Q: What are the target and the starting binder?

A: The target is the chemotaxis protein CheW from Fusibacter: MRNRHVDDVGEIKNMPKEIIKYLTFQVDKEVYGFDINFIVDINRIQEITLVPQQDAYVKGVINLRGQIIPVIEIRARFGKSVRAYDDRTCIIVMNFEEYTVGVIVDTVLEVVSVEKDQITSQKNFDKKSRFVQGITKSNDYMITLMDIEKLLFE

The starting design is a 63-residue minibinder: GEIVILTLREHLQVINKARPQFREIAKKNGLDKNDFDDQLEVLFYMLEEYAEEKRERLRRERQ

In silico complex, binder last:
């Protein structure tokens, strides 16, 4: 049984590396990521049926292959103004617990692989920071990794 | 009635509760359970029921 860690210079390792894959997307010029294990579909924006008496970030519902799926507006969740939708606007459909929910984002980028130990805790106190799991750097840009439970429900 | 605001979680709970009830209603009334317009009709009915129950609960809590 091994119970020690040593770094690359003379190191002894006994912990497995944990890789988490994130689907990256944009809101304005900022890049965000959702853990891909929660994602079941990515669609272009489609007609949304408004539902009355909802929180401001809940946009309404869509028809996804015969199922009613509620959708949220991530810009509204971040306290940003909602912009007009265009041909890059996507709905990221996610499963969380027994629920399925869509999230409207400005555009979807790519899937990136992140080692868990490369995720840095964010300590900013802006409105969206309470929904942040951490940040990481990939290639030439920073990625803000979202806490999905907090984004949807807190 | 008074307008109450329903949370995303409350909407999700009603949607999940509606799925088997929609199927039951469709058996009795001939509604196609996969018809989006019919599903919306059931959903809106159940959301209004939920909102009315929430309004009554809030009134009792204020007394």
């Amino acid at each position: 049984m091994r119970n020690r860690h040593v770094d690359d210079v003379g190191e002894i390792k006994n912990m497995p590396k944990e890789i988490i894959k994130y689907l990256t997307f944009q809101v304005d010029k900022e890049v965000y990521g959702f853990d891909i294990n929660f994602i079941v579909d990515i669609n272009r924006i489609q007609e949304i049926t408004l539902v009355p008496q909802q929180d401001a970030y809940v946009k309404g519902v869509i028809n996804l292959r015969g199922q009613i799926i509620p959708v949220i507006e991530i810009r509204a969740r971040f306290g940003k103004s909602v912009r007009a939708y265009d041909d890059r606007t996507c709905i990221i459909v996610m499963n969380f617990e027994e629920y399925t929910v869509g999230v409207i984002v400005d555009t979807v980028l790519e899937v990136v692989s992140v080692e868990k130990d490369q995720i840095t805790s964010q300590k900013n106190f802006d409105k969206k920071s309470r929904f942040v799991q951490g940040i990481t750097k990939s290639n030439d840009y920073m990625i803000t990794l979202m806490d999905i439970e907090k984004l949807l429900f807190e | 009635g008074e307008i109450v605001i329903l949370t995303l979680r409350e909407h999700l709970q009603v949607i999940n509760k509606a799925r088997p009830q929609f199927r039951e209603i469709a058996k009795k009334n001939g509604l196609d359970k996969n018809d989006f317009d019919d599903q919306l009709e059931v959903l809106f009915y159940m959301l209004e029921e939920y909102a009315e129950e929430k309004r009554e609960r809030l009134r009792r809590e204020r007394q």

Q: Where do they meet?

A: All structures and outcomes here are computed, not measured. The binder's two helices cover a hydrophobic target surface that includes Val51, Val58, Ile68, Pro70, Tyr99 and Phe153. Along its edges lie the target's Pro52 to Asp55 loop and the acidic Glu97 and Glu149. Mutations always refer to the binder, and the starting design is the first running best.

Q: Do Arg9Met and Ala51Lys leave binding better or worse than the running best?

A: Neither; predicted binding is about equal, so they are not kept. Met9 gives up the salt bridge to target Glu97 but adds packing on Tyr99, while Lys51 hydrogen-bonds to target Gln53. These changes may offset each other or simply matter little.

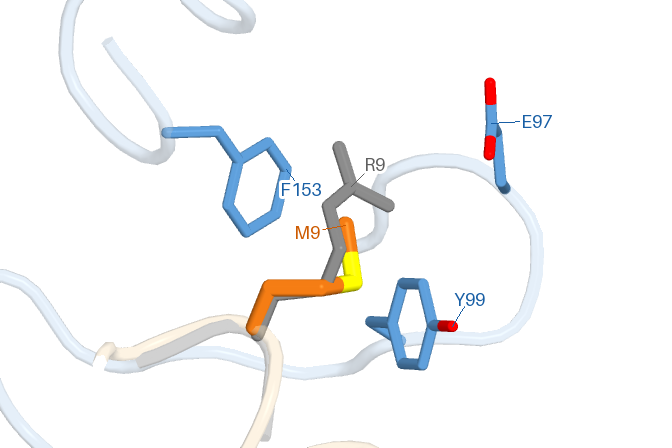
Arg9Met near target Glu97, Tyr99 and Phe153, with the old side chain gray, the new one orange and target residues blue. Each close-up shows one of several predicted models, with close polar atoms joined by dashes; the description keeps to bonds found in a majority of the models.

Q: Do Leu8Ile, Leu12Ile and Leu43Met make the binder less effective?

A: Yes, far less effective in the prediction, with no reliable placement on the target. The original Leu8 and Leu12 rest against target Pro70 and Phe153, and Leu43 against target Ile68. Beta-branched isoleucine may fit poorly, but no single mutation can be blamed.

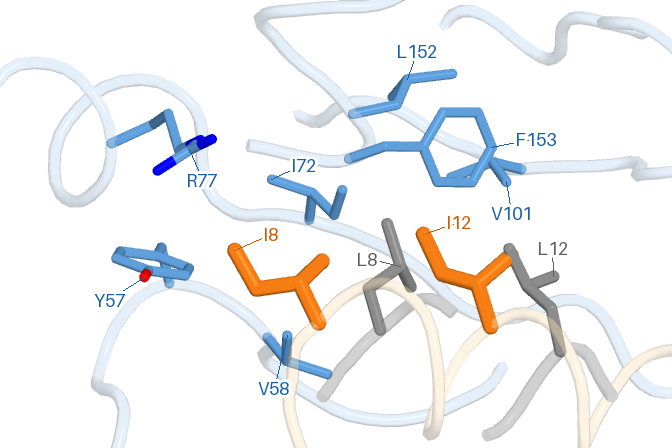
Leu8Ile and Leu12Ile with target Val58, Ile72, Val101 and Phe153.

Q: Are Leu12Val and Gln39His likely to hurt the interaction?

A: Yes, they are predicted to hurt it. The shorter Val12 no longer reaches target Phe153, and His39 loses the hydrogen bond to the backbone of target Gly66. Either loss could contribute.

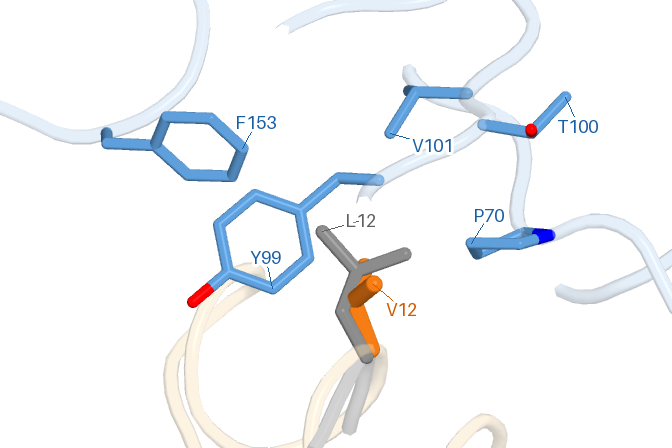
Leu12Val with target Pro70, Tyr99 and Phe153.

Q: Is it true that Leu40Phe would leave binding unaffected?

A: Yes, modelled binding is essentially unaffected, and Leu40 stays. The ring keeps target Thr49 and reaches Val51 and Val61, but binder Phe44 loses its contact with target Val51. Packing seems to be redistributed more than improved.

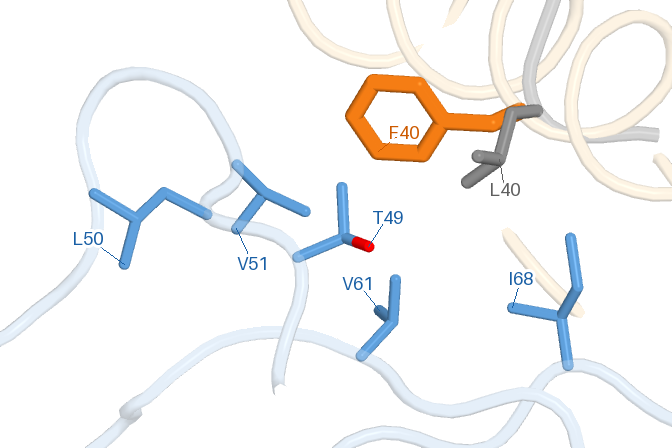
Leu40Phe with target Thr49, Val51 and Val61.

Q: Would Arg9Pro, Asn34Asp and Phe36Ile be a step backward?

A: Yes, predicted binding worsens. Pro9 loses the salt bridge and may distort the first helix, while Ile36 loses the ring's contact with target Ile62. Asp34 has no lasting contact, though asparagine only grazes target Gly66.

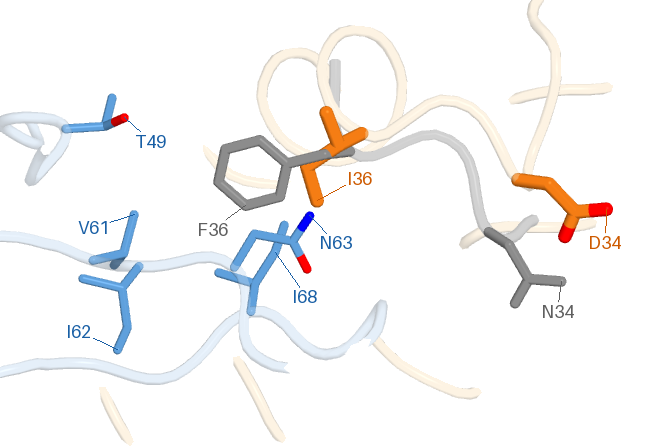
Phe36Ile and Asn34Asp with target Ile62, Asn63 and Ile68.

Q: Tell me whether Leu47Asn leaves binding better or worse.

A: Better, by prediction, and this mutant becomes the running best. Leu47, on the second helix, only brushes target Val51, whereas Asn47 hydrogen-bonds to the target's Pro52 backbone and to Gln54. A small amide appears to suit this loop's polar groups.

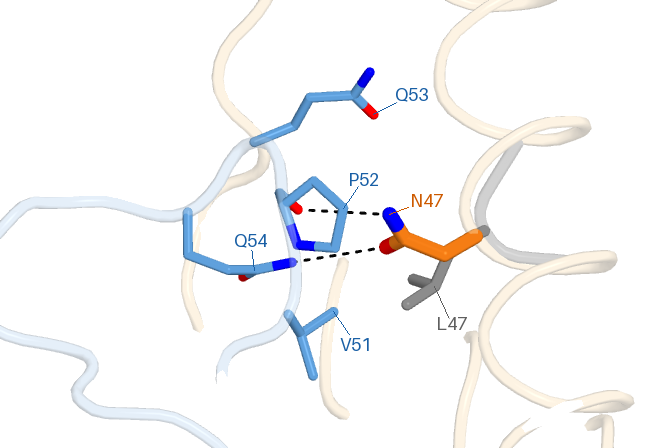
Leu47Asn with target Val51, Pro52 and Gln54.

Q: Do Phe36Ser and Asn47Gln render the binder less effective?

A: Yes, it is predicted to be less effective. Ser36 keeps target Asn63 but loses Ile62 and Ile68. The longer Gln47 still bonds to target Pro52, but not Gln54. Both lost hydrophobic cover and altered amide reach may matter.

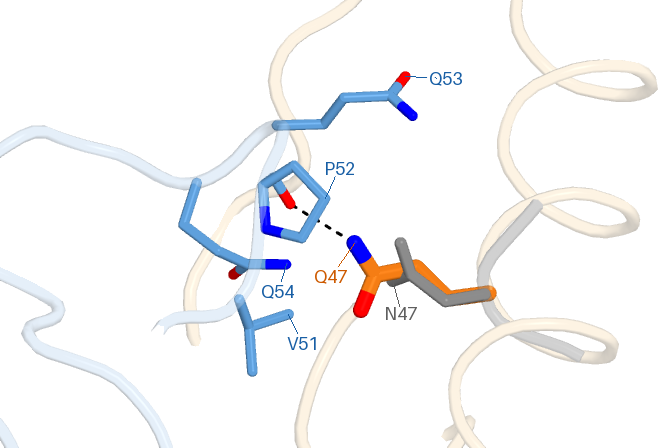
Asn47Gln with target Pro52 and Gln54.

Q: Is it true that Ile5Arg, Leu12Met and Phe44Val would leave binding unaffected?

A: No, binding is expected to drop. Arg5 stops packing against target Asp55, and Val44 falls short of target Val51 and Pro52, although Met12 adds target Val101. This mutant alone cannot show which change is responsible.

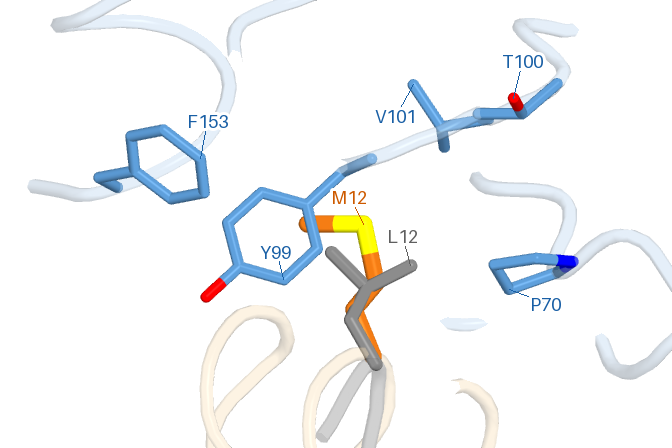
Leu12Met with target Pro70, Tyr99, Val101 and Phe153.

Q: Would Thr7Asp, Asp32Ala and Ala51Asp set the binder back?

A: Yes, computed binding worsens greatly, and no dependable bound arrangement emerges. Thr7 only skims target Gln54 and Asp55, Ala51 skims target Gln53, and Asp32 has no stable contact, so the contacts explain little. Repulsion between Asp7 and target Asp55 is one possibility.

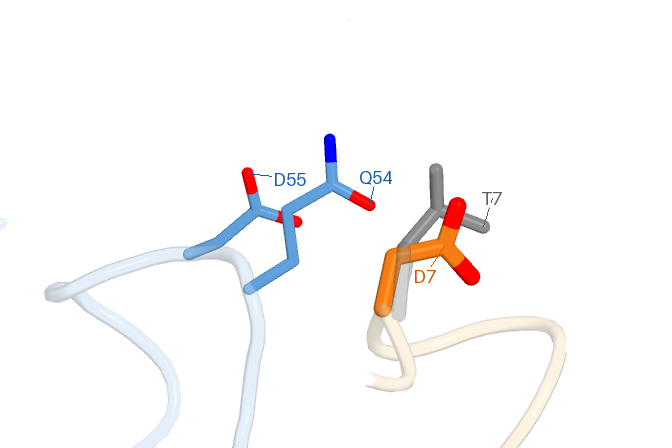
Thr7Asp with target Gln54 and Asp55.

Q: True or false: Leu8Phe and Asn16Glu would boost affinity.

A: True, predicted affinity goes up, and both join Asn47 in the running best. On the first helix, Phe8 leaves target Tyr57 but gains Pro70 and Val101, keeping Val58, Ile72, Leu152 and Phe153. Glu16 stays against target Tyr99 but loses the hydrogen bond to the target's Glu98 backbone. The ring plausibly fills the hydrophobic pocket better, though the mutations arrive together.

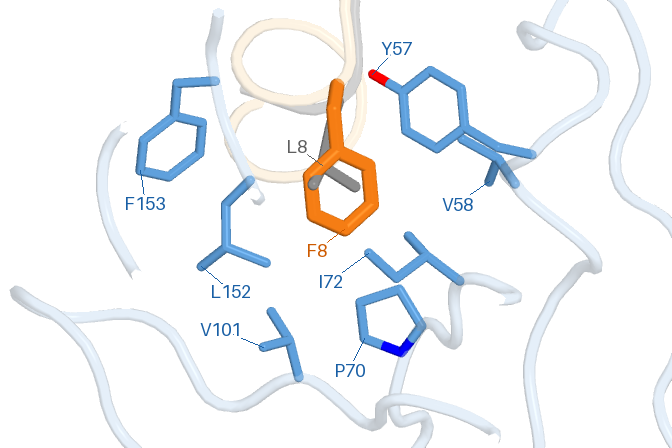
Leu8Phe with target Val58, Pro70, Ile72, Val101 and Phe153.

Q: Does Phe44Met leave binding better or worse than the running best?

A: Neither; modelled binding looks about equal, and Phe44 stays. Methionine lies against the same target residues, Val51 and Pro52, suggesting that a ring is unnecessary here.

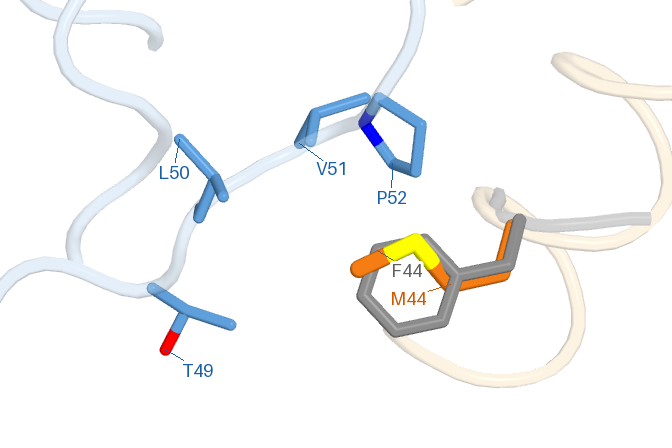
Phe44Met with target Val51 and Pro52.

Q: Do His11Phe, Pro20Ala and Ile25Leu make the binder less effective?

A: No, more effective in the prediction, and all three enter the running best. Phe11 trades histidine's hydrogen bond to target Gln54 for new packing on target Val58, Val61 and Pro70, which likely suits this nonpolar patch. Binder Arg9 also gains a salt bridge to target Glu149. Positions 20 and 25 make no persistent target contact, but removing proline could steady the first helix, so the credit cannot be assigned.

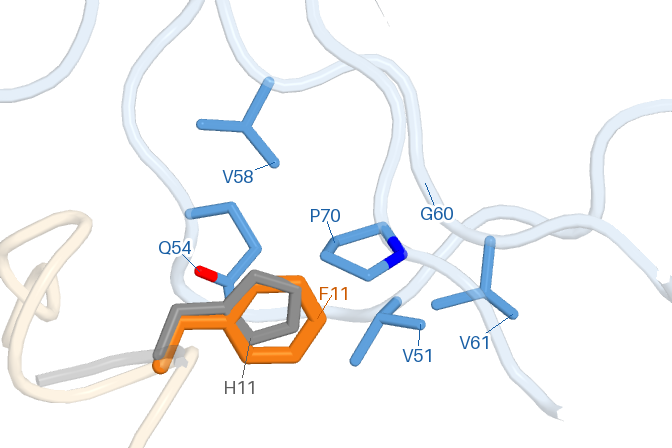
His11Phe with target Val51, Gln54, Val58, Val61 and Pro70.

Q: Are Gly1Asn, Asn34Lys and Phe44Met likely to hurt the interaction?

A: No, the predicted interaction stays about the same, and none is kept. Asn1 remains off the interface, Lys34 touches target Gly66 as asparagine does, and Met44 again covers target Val51 and Pro52.

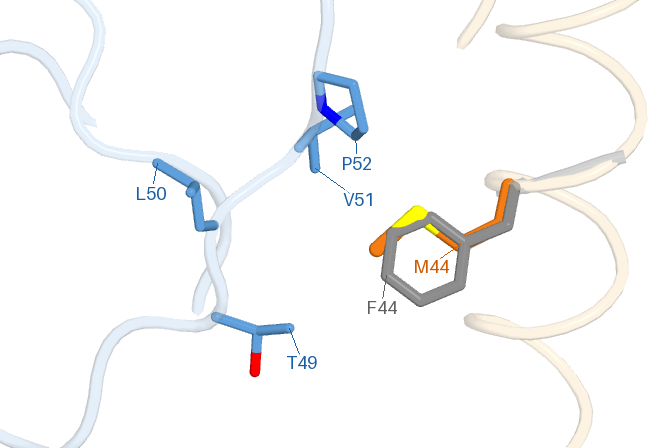
Phe44Met with target Thr49, Leu50, Val51 and Pro52.

Q: Is it true that Val4Tyr and Ile5Thr would leave binding unaffected?

A: No, computed binding drops. In the binder's opening loop, Tyr4 grazes target Gln53 just as valine does, and Thr5 swaps packing on target Asp55 for a hydrogen bond. Isoleucine's bulk may be worth more than that bond, but the contacts give no clear explanation.

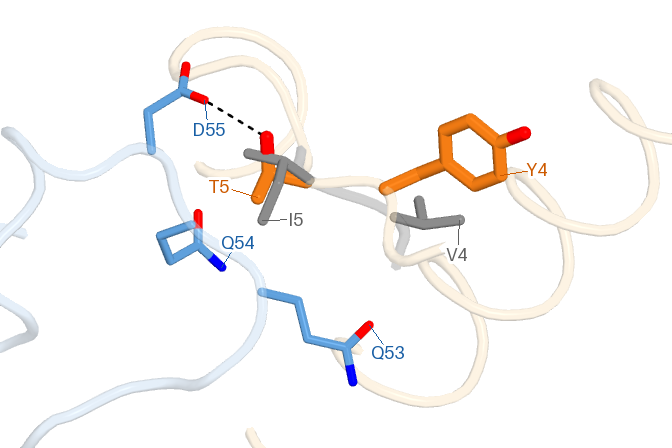
Ile5Thr and Val4Tyr with target Gln53, Gln54 and Asp55.

Q: Would Arg9Phe be a step backward?

A: No, the prediction is more like standing still, and Arg9 stays. Phe9 loses the salt bridges to target Glu97 and Glu149, keeps Phe153 and adds Tyr99. Nonpolar packing apparently serves as well as charge pairing here.

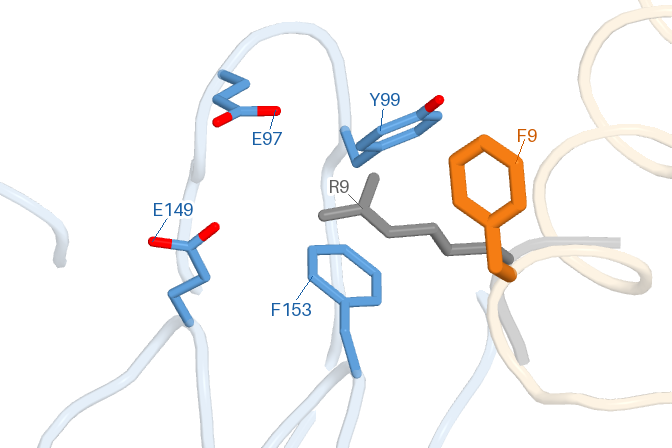
Arg9Phe with target Glu97, Tyr99, Glu149 and Phe153.

Q: True or false: Arg9Trp and Phe44Val would boost affinity.

A: False; predicted affinity stays level, and neither is kept. Trp9 gives up the salt bridges and lies against target Tyr99 and Phe153, while Val44 loses target Val51 and Pro52. Unless tryptophan compensates, position 44 contributes little, which points toward Ile5Arg or Leu12Met in the earlier mutant containing Val44.

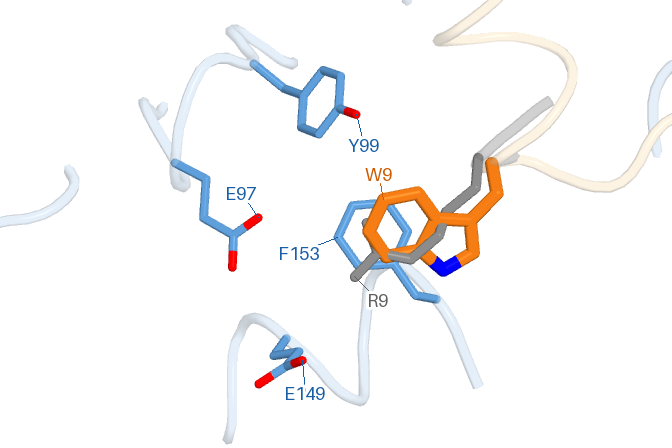
Arg9Trp with target Glu97, Tyr99, Glu149 and Phe153.

Q: Do Arg9Gln, Phe11Arg and Asn47Val leave binding better or worse?

A: Far worse, by prediction, with the binder's position left uncertain. Arg11 would put a charge where phenylalanine meets target Val58, Val61 and Pro70, and Val47 cannot make asparagine's side-chain hydrogen bonds. These seem likelier causes than Gln9, since other mutants tolerate losing that position's salt bridges.

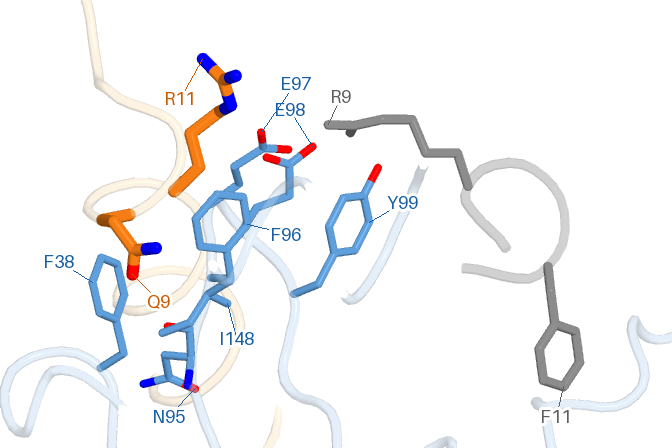
Phe11Arg and Arg9Gln laid onto the earlier design's pose, with target Phe96, Glu97, Glu98 and Tyr99.

Q: Does Glu16Asn render the binder less effective?

A: No, it is predicted to be about equally effective, so Glu16 stays. Both side chains rest on target Tyr99. This neutral reversal suggests that Leu8Phe supplies the gain seen when it is paired with Asn16Glu.

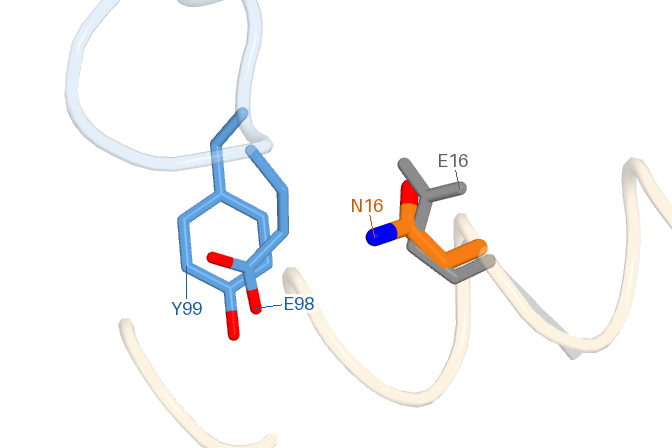
Glu16Asn with target Glu98 and Tyr99.

Q: Which design is best overall?

A: The one carrying Leu8Phe, His11Phe, Asn16Glu, Pro20Ala, Ile25Leu and Leu47Asn: GEIVILTFREFLQVIEKARAQFRELAKKNGLDKNDFDDQLEVLFYMNEEYAEEKRERLRRERQ

It is predicted to bind far better than the starting design, with a confidently modelled interface.

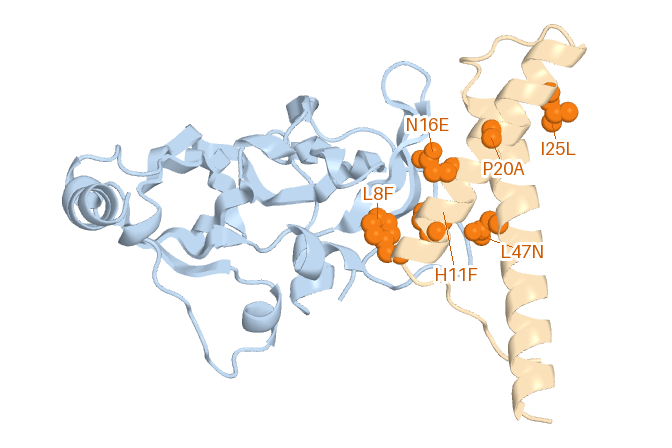
The final complex, with the target pale blue, the binder pale orange and side chains that differ from the start as orange spheres.

Q: What does this target want from a binder?

A: The predictions favor large hydrophobic side chains on the first helix, with Phe8, Phe11 and Leu12 covering the target surface around Val58, Pro70 and Phe153. On the second helix they favor a short amide, Asn47, bonding to target Pro52 and Gln54; this is the only gain traced to a lone mutation. They also support keeping binder Phe36 and Gln39 against target Ile68, and binder Ile5 along the target's Gln53 to Asp55 stretch, though that evidence comes from combined mutations.

Binder positions 9, 16, 40 and 44 look more forgiving. The changes to avoid, each seen only alongside others, are beta-branched residues at 8 and 12, a charge at 11, proline at 9, smaller side chains at 36, glutamine or valine at 47, and added acids near the target loop bearing Asp55.